# Reading a Nanobody Interface on a TonB C-Terminal Domain

## How the starting design sits

The target is a TonB C-terminal domain-containing protein from Sunxiuqinia, and the sequence shown may be only one domain of it. In many Gram-negative bacteria, TonB helps deliver energy to transporters in the outer membrane.

Target sequence: MLTLNTSSAQNQKEKEETVWLIASELPNFQYKSGSSMYESFALYVQDSLRLPAPECQGKVLVSFVVEKDSTISTVEIRQGLDNCPGYDKEVRRLLQSMPAWTPGKNNGETVRFSMRMPIIFQLKP

The binder is a nanobody, a single antibody domain that usually binds through three loops, CDR1 to CDR3.

Starting nanobody: QVKLQQSGGGLVQPGGSLRLSCAASESIDGLIRMGWYRQAPGNQRELVATILFDGVTLYADSVKGRFTISRDNAKNTVYLQMNNLEPGDTAVYYCNLVAFLVGFRVGDYWGQGTQVTVSS

Predicted starting complex, target first:
């Protein structure tokens, strides 16, 4: 039934394969007392991060897809930290461990959405 | 604290063009995105165009092909070139900047707004 109906399955597959970077409603993530998806994400990172040793400073750029079924896929480290062993692995771990997200919508229709985030590491003063 | 200063806007006839500018008071290391929203009277604010930290640009369907967003990183400024304007583009346009900050905090900054009016 699913992908076997050529016309209907092709339309569904094309729709499901599209990954959006902008939508009428962004994916949402509620974690603790975060007042926005971004604050919830930041709180999750703060709680879940296990900093590798030795500690480094820098920016890690990541992306991941919030799927229509609320799961996370396609976790990518788009820019890692040079000469900082373990940071990319740890960032991948914490992203893959996130609780479920609320999928984004475009004009009322649930979409696959690519989230793109920087994570800033700073040495403690 | 980052401040966003908008300029541009005004009254223009259908088919005309305008360029909006939004200057951030300082560079932001953890930039997630900058973009433009608009709000017409009686409507909810809607996203118009966005430019992500990696340079990818995205547009609402209603403005695709007519509007172009760009960024000058040296000036910490984002621009919205609006061509072939239509009466439906009439709105207050707001610049927005979202960043992930040190200490696992979020910066969500808005410009003051600028009126765009498309009227014959």
């Amino acid at each position: 039934m699913l992908t076997l109906n050529t016309s209907s399955a092709q339309n569904q597959k094309e729709k499901e394969e599209t990954v959006w970077l902008i939508a009428s409603e962004l994916p949402n993530f509620q974690y603790k007392s975060g007042s926005s998806m971004y604050e919830s994400f930041a709180l999750y990172v703060q709680d879940s991060l296990r900093l590798p040793a030795p500690e480094c400073q820098g920016k890690v750029l990541v992306s991941f897809v919030v799927e229509k079924d609320s799961t996370i896929s396609t976790v990518e480290i788009r820019q890692g930290l040079d000469n900082c062993p373990g940071y990319d692995k740890e960032v991948r771990r914490l992203l893959q461990s996130m609780p479920a997200w609320t999928p984004g919508k475009n004009n009322g229709e649930t979409v696959r959405f690519s989230m793109r985030m920087p994570i800033i590491f700073q040495l403690k003063p | 604290q980052v401040k966003l200063q908008q300029s541009g806007g005004g009254l223009v006839q259908p088919g005309g063009s305008l360029r909006l500018s939004c200057a951030a008071s300082e560079s932001i290391d953890g930039l997630i995105r900058m973009g433009w929203y608009r709000q017409a009277p009686g409507n909810q604010r809607e996203l118009v165009a966005t430019i992500l930290f990696d340079g990818v640009t995205l547009y609402a369907d209603s403005v695709k092909g007519r509007f172009t967003i760009s960024r000058d990183n040296a000036k910490n400024t984002v621009y919205l070139q609006m061509n072939n304007l239509e009466p439906g583009d009439t709105a207050v346009y707001y610049c927005n900047l979202v960043a992930f900050l040190v200490g696992f905090r979020v910066g969500d900054y808005w410009g003051q707004g600028t009126q765009v009016t498309v009227s014959s």

Residues are numbered sequentially along each chain, not by an antibody scheme. Every structure and every change in binding described here is a model's computed prediction, not an experimental observation.

In the modelled complex, CDR3 supplies much of the hydrophobic contact. Its Phe100 lies against the target's Phe41, Ala42, Pro118 and Ile119, while Phe104 covers Val45, Gln46 and Leu49. Val98 and Val106 meet Tyr38 on a target helix, and Val102 reaches Gln122. In CDR2, Phe53 rests on Leu61 and Arg116, Asp54 forms a salt bridge with Arg116, and Leu58 meets Leu21 and Ile22, as does framework Leu47 with Ile22. In CDR1, Asp29 pairs with Lys59 and Ile32 packs against Tyr38 and Pro118.

## The first loop beside the helix

The first candidate carries Arg33Pro in CDR1. Arg33 makes only light contact with the target's Tyr38. The mutation is inferior by the score, so the starting design remains the running best. The model gives no dependable placement for Pro33; proline's restricted backbone may disturb the loop.

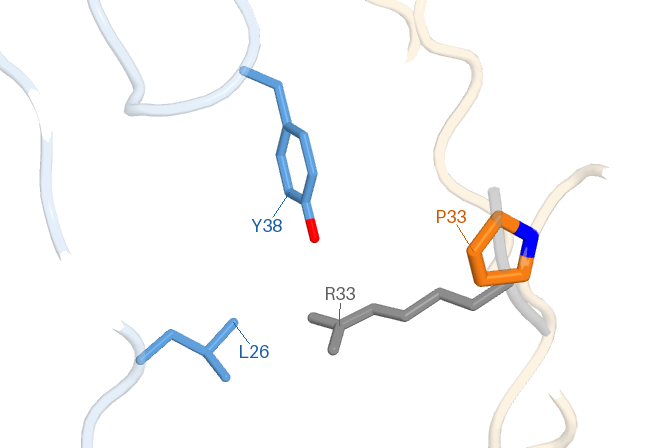
Arg33Pro, with the old side chain in gray, the new one in orange and the target's Leu26 and Tyr38 in blue, laid onto the earlier design's pose. Here and below, any dashes link polar atoms that lie close in one sampled model; the text follows the consensus of the predictions, so the two can differ.

Next comes Ile32Leu, one position earlier in CDR1, where Ile32 packs against Tyr38 and Pro118 of the target. This candidate is predicted to be damaging, and it is set aside. Leu32 has no reliable modelled contacts. Both residues are hydrophobic and equal in size, so side-chain shape probably matters here.

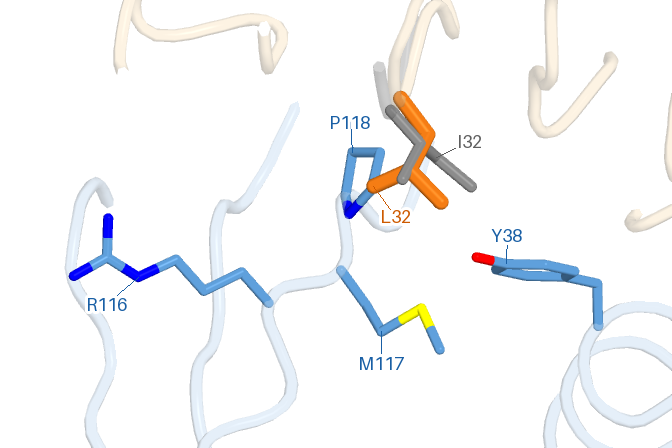
Ile32Leu beside the target's Tyr38, Arg116, Met117 and Pro118.

## From the lysine edge to the third loop

Another candidate joins Asp29Trp/Leu52Asp/Val106Leu. Asp29 has a salt bridge and a backbone hydrogen bond to the target's Lys59, Leu52 lightly touches Arg116, and Val106 packs on Tyr38 and Glu39. Together the mutations score below the running best, which stands. None of the new residues settles into a trustworthy position, and the contacts do not show which one is responsible.

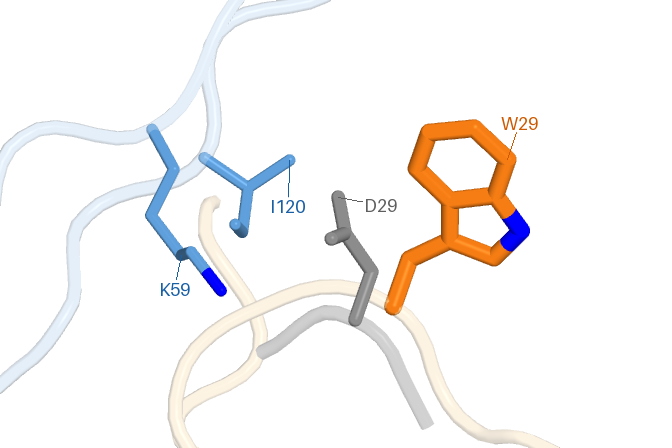
Asp29Trp near the target's Lys59 and Ile120, laid onto the earlier design's pose.

Val102Gly acts alone in CDR3, where Val102 packs against the target's Gln122. The model predicts weaker binding, and the running best is unchanged. Gly102 has no clear placement. Glycine has no side chain to replace valine's contact, which likely explains the loss.

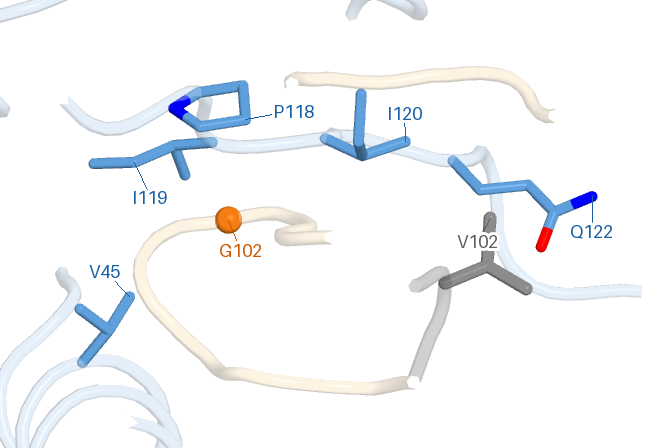
Val102Gly near the target's Val45, Pro118, Ile119, Ile120 and Gln122, laid onto the earlier design's pose.

The following candidate combines Leu31Ile/Phe100Asn/Val106Glu. Leu31 brushes Pro118, Phe100 covers Phe41, Ala42, Pro118 and Ile119, and Val106 sits on Tyr38 and Glu39. The combination is inferior by the score and is not kept. Its new contacts cannot be read with any certainty. Two hydrophobic residues have become polar or charged at a largely hydrophobic surface, a plausible cause, though the mutations are not separated.

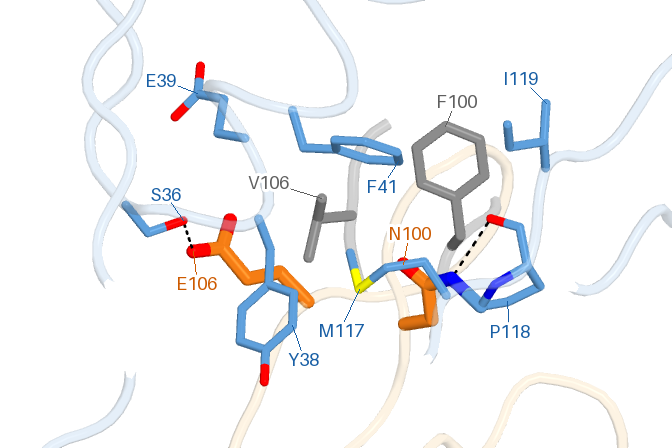
Phe100Asn and Val106Glu near the target's Ser36, Tyr38, Glu39, Phe41, Met117, Pro118 and Ile119.

## The rim formed by the first two loops

Asp29Trp returns in Asp29Trp/Arg33Val/Val56Ile. Asp29 still pairs with Lys59, Arg33 grazes Tyr38, and Val56 in CDR2 lightly touches Leu21 and Arg116. This candidate is superior by the score and becomes the running best. Trp29 and Val33 have no steady contact, while Ile56 only grazes Arg116. Elsewhere, Leu31 now packs on Lys59 and Pro118, and framework Glu46 on Ser24; Ile32 loses Tyr38 and Pro118, and Phe100 loses Ala42. The contacts do not reveal which mutation helps.

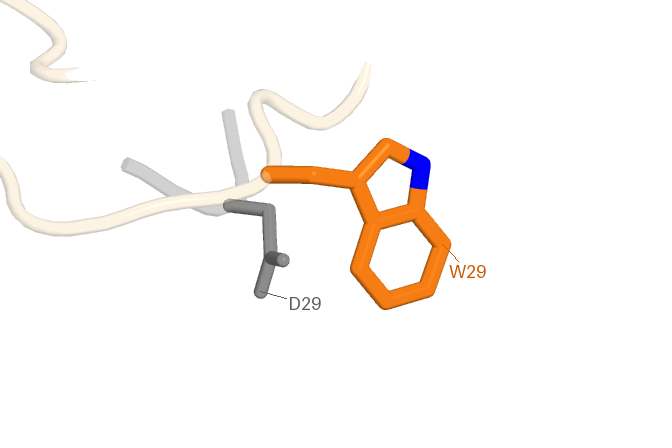
Asp29Trp, with the old binder laid onto the new pose and no target residue close enough to be drawn.

## The tip of the third loop

Leu101Ser/Val102Tyr changes neighboring CDR3 residues. Leu101 barely reaches the target's Ile120, and Val102 packs on Gln122. The pair is predicted to be strongly advantageous, far ahead of the previous design, and is carried forward. Tyr102 now packs on Gln122, Leu123, Lys124 and Pro125, and Gly103 gains a backbone-to-backbone hydrogen bond with Gln122. Ser101 keeps the faint contact with Ile120. Tyrosine's larger aromatic side chain probably accounts for the wider coverage, although the pair shares the credit.

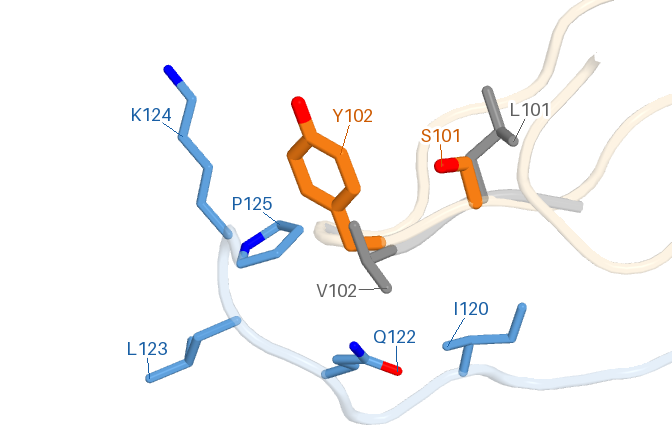
Val102Tyr and Leu101Ser beside the target's Ile120, Gln122, Leu123, Lys124 and Pro125.

## The arginine and the hydrophobic patch

Asp54Gln/Tyr59Arg alters CDR2. Asp54 holds a salt bridge with the target's Arg116, and Tyr59 lightly touches Ile22. By the score this candidate is far inferior, and the running best stays in place. Neither new residue has a well-defined modelled contact. Glutamine is neutral and cannot keep the salt bridge, a likely contributor, but Tyr59Arg could matter too.

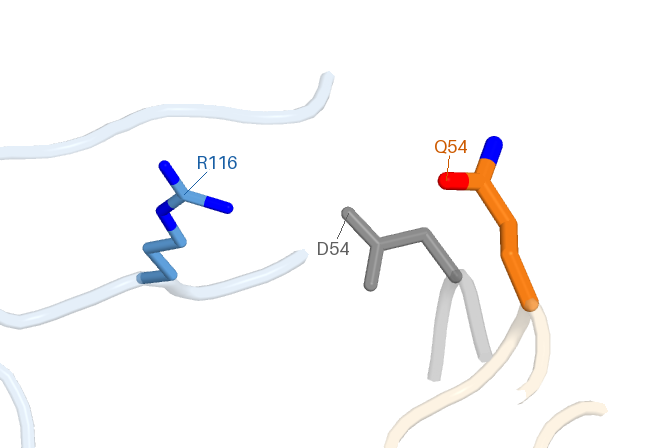
Asp54Gln near the target's Arg116, laid onto the earlier design's pose.

In CDR3, Val98Gly/Phe104Trp is tried next. Val98 packs on Tyr38, while Phe104 now covers Val45, Gln46, Leu49, Ile119 and Phe121. The computed effect is severely damaging, so neither mutation is retained. The model cannot place Gly98 or Trp104 with assurance. One side chain vanishes and the other grows, so a poorer fit is a reasonable inference, with the shares unknown.

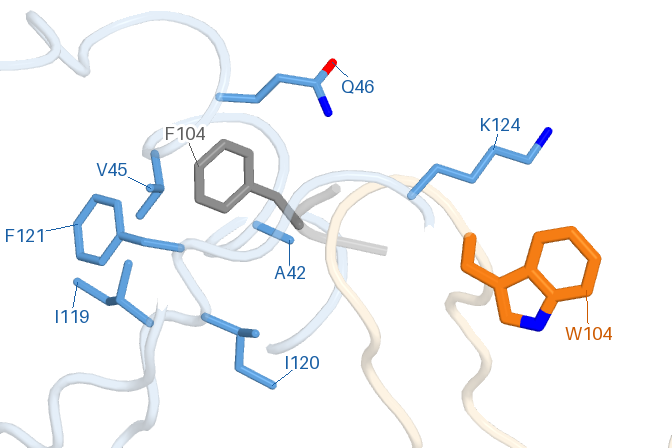
Phe104Trp near the target's Ala42, Val45, Gln46, Ile119, Ile120, Phe121 and Lys124, laid onto the earlier design's pose.

## The first loop and its neighbors

Trp29Asp/Thr57Lys restores the original residue at position 29 and adds a lysine in CDR2. Trp29 has come to pack on the target's Gln122; Thr57 has no steady contact. The candidate is predicted to be advantageous and becomes the running best. Yet neither Asp29 nor Lys57 makes a steady contact, so the interface does not explain the gain or assign it to either mutation.

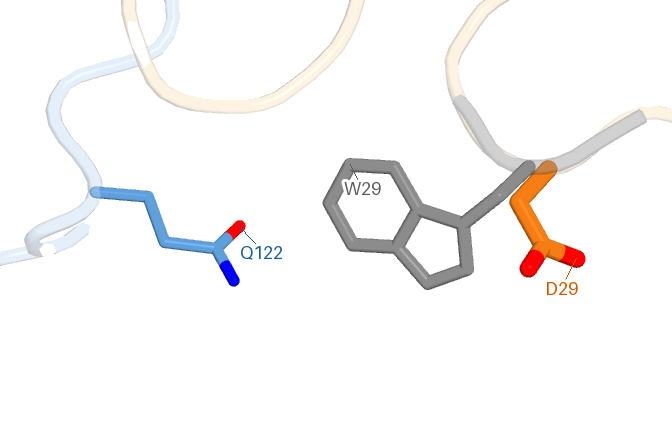
Trp29Asp near the target's Gln122.

Val33Asn then stands alone in CDR1, where Val33 has no steady target contact. It is superior by the score and is carried forward. Asn33 lightly touches Tyr38, while Phe100 gives up its contact with Met117. A modest polar side chain may suit this edge better than valine, though so faint a contact is thin evidence.

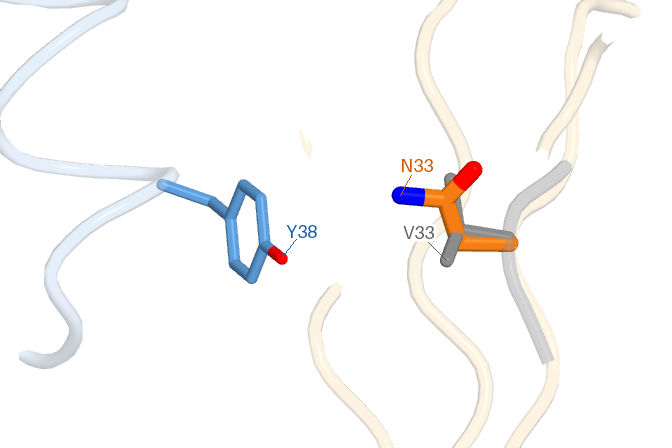
Val33Asn beside the target's Tyr38.

Asn33Arg/Lys57Thr/Ser101Leu brings back three residues of the starting design. Asn33 grazes Tyr38, Lys57 has no steady contact, and Ser101 barely meets Ile120. The model rates the combination far below the running best, which is kept. All three residues lack a dependable placement. Arginine's greater size and charge may fit poorly at position 33, but the bundle leaves this open.

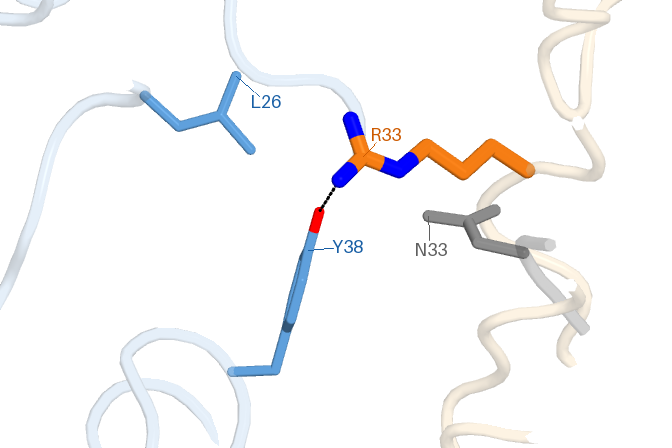
Asn33Arg near the target's Leu26 and Tyr38.

## The tip and the second loop

Tyr102Asn tests the CDR3 tip by itself. Tyr102 packs on Gln122, Leu123, Lys124 and Pro125. The change is predicted to be highly damaging, and Tyr102 stays. Asn102 finds no convincing position. Asparagine is smaller and lacks an aromatic ring, so it probably cannot replace the broad packing.

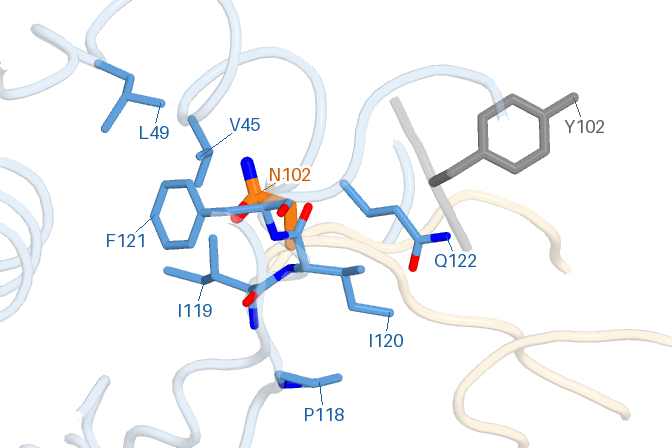
Tyr102Asn near the target's Val45, Leu49, Pro118, Ile119, Ile120, Phe121 and Gln122, laid onto the earlier design's pose.

In CDR2, Phe53Tyr/Leu58Phe pairs two hydrophobic positions. Phe53 rests on Leu61, Arg116, Met117 and Pro118; Leu58 packs on Leu21 and Ile22. The result is inferior by the score, and the running best holds. Tyr53 keeps only Leu61 and Pro118, whereas Phe58 retains both partners and Phe104 gains Ile120. The added polar hydroxyl at position 53 may be unwelcome, but Leu58Phe is not excluded as a cause.

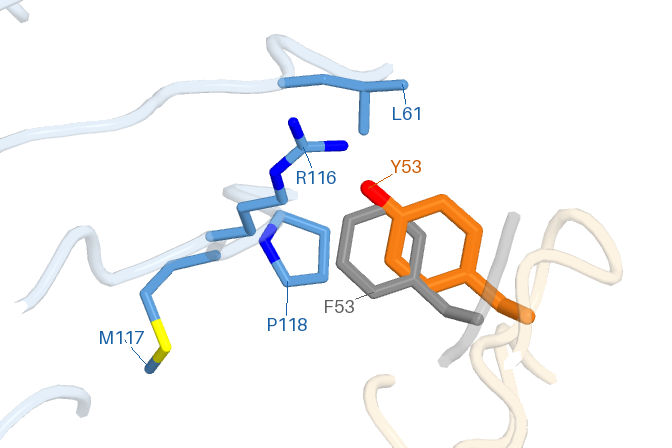
Phe53Tyr beside the target's Leu61, Arg116, Met117 and Pro118.

## The center of the third loop

Phe100Tyr/Val106Thr adds a hydroxyl at each of two CDR3 positions. Phe100 packs on Tyr38 and Pro118, and Val106 on Tyr38, Glu39 and Ala42. The pair is far inferior in the prediction and is dropped. Neither replacement has clear contacts. Added polarity at these mostly hydrophobic contacts is a likely reason, without showing which position costs more.

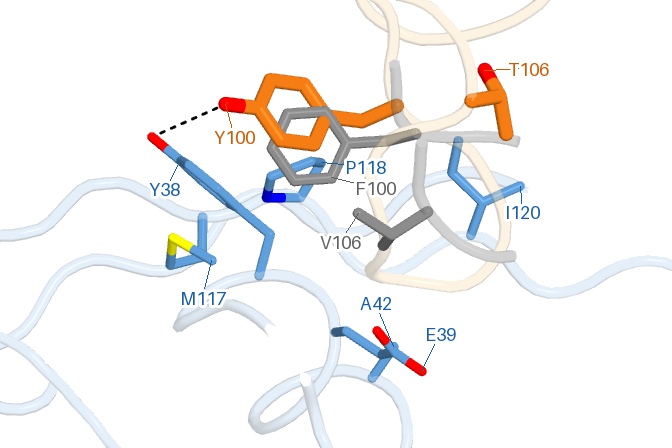
Phe100Tyr and Val106Thr near the target's Tyr38, Glu39, Ala42, Met117, Pro118 and Ile120.

Thr50Trp/Leu58Ile/Val106Ala spans CDR2 and CDR3. Thr50 lightly touches Ile22, Leu58 packs on Leu21 and Ile22, and Val106 covers Tyr38, Glu39 and Ala42. The combination is predicted to be severely damaging, leaving the running best intact. The whole pose shifts: Trp50 grazes Tyr38, Ile58 keeps only Ile22, and Ala106 merely grazes its three partners. Phe100 gains Met117 and Asp108 gains Tyr38, but Leu31 loses Ile120, Glu46 loses Ser24, and Leu47 loses its backbone hydrogen bond with Ser24. Alanine's smaller side chain may explain the weaker contact at 106, not necessarily the whole result.

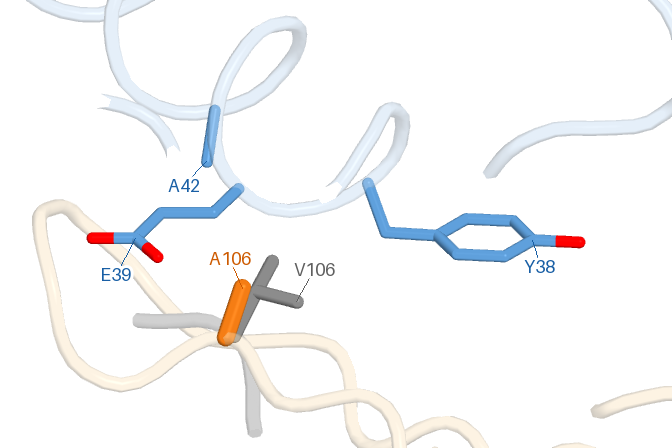
Val106Ala beside the target's Tyr38, Glu39 and Ala42.

## The whole complex

The overall best is the design reached with Val33Asn, predicted to be far superior to the start. It differs by Arg33Asn, Val56Ile, Thr57Lys, Leu101Ser and Val102Tyr.

Final nanobody: QVKLQQSGGGLVQPGGSLRLSCAASESIDGLINMGWYRQAPGNQRELVATILFDGIKLYADSVKGRFTISRDNAKNTVYLQMNNLEPGDTAVYYCNLVAFSYGFRVGDYWGQGTQVTVSS

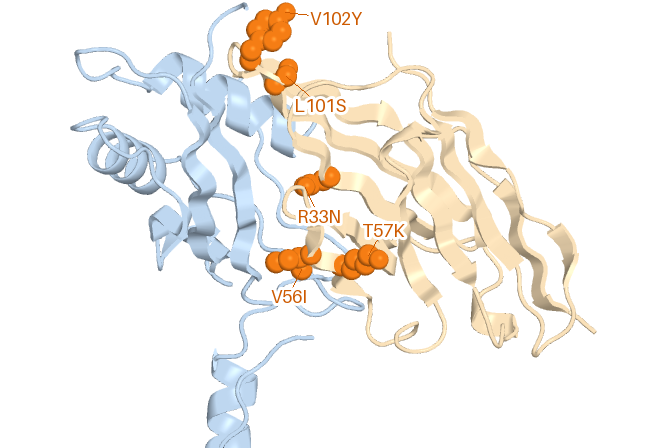
The whole final complex, with the target in pale blue, the binder in pale orange and the side chains that differ from the start as orange spheres.

## What this target wants from a binder

The predictions favor a broad aromatic side chain at the CDR3 tip. Position 102 offers the clearest lesson: glycine is worse than valine, and asparagine far worse than tyrosine, each tested alone. Tyrosine's gain over valine came with Leu101Ser, so its exact share is unknown.

Around that tip, the predictions favor keeping hydrophobic Phe53, Leu58, Val98, Phe100, Phe104 and Val106 against the target's Tyr38, its Leu21 and Ile22 loop, and the strand around Pro118. Every replacement tried at these positions scores worse, whether it changes polarity, size or only shape, but always alongside other mutations. Asp54 is worth keeping opposite Arg116, with the same caution.

In CDR1, Ile32 is preferred to leucine in the starting design, and Asn33 to valine in the later one. Proline at 33 is best avoided; arginine there is doubtful. Position 29 remains unsettled, because both tryptophan and aspartate appear in improved combinations. Gains at the rim, including Ile56 and Lys57, are not explained by direct contacts and deserve separate tests.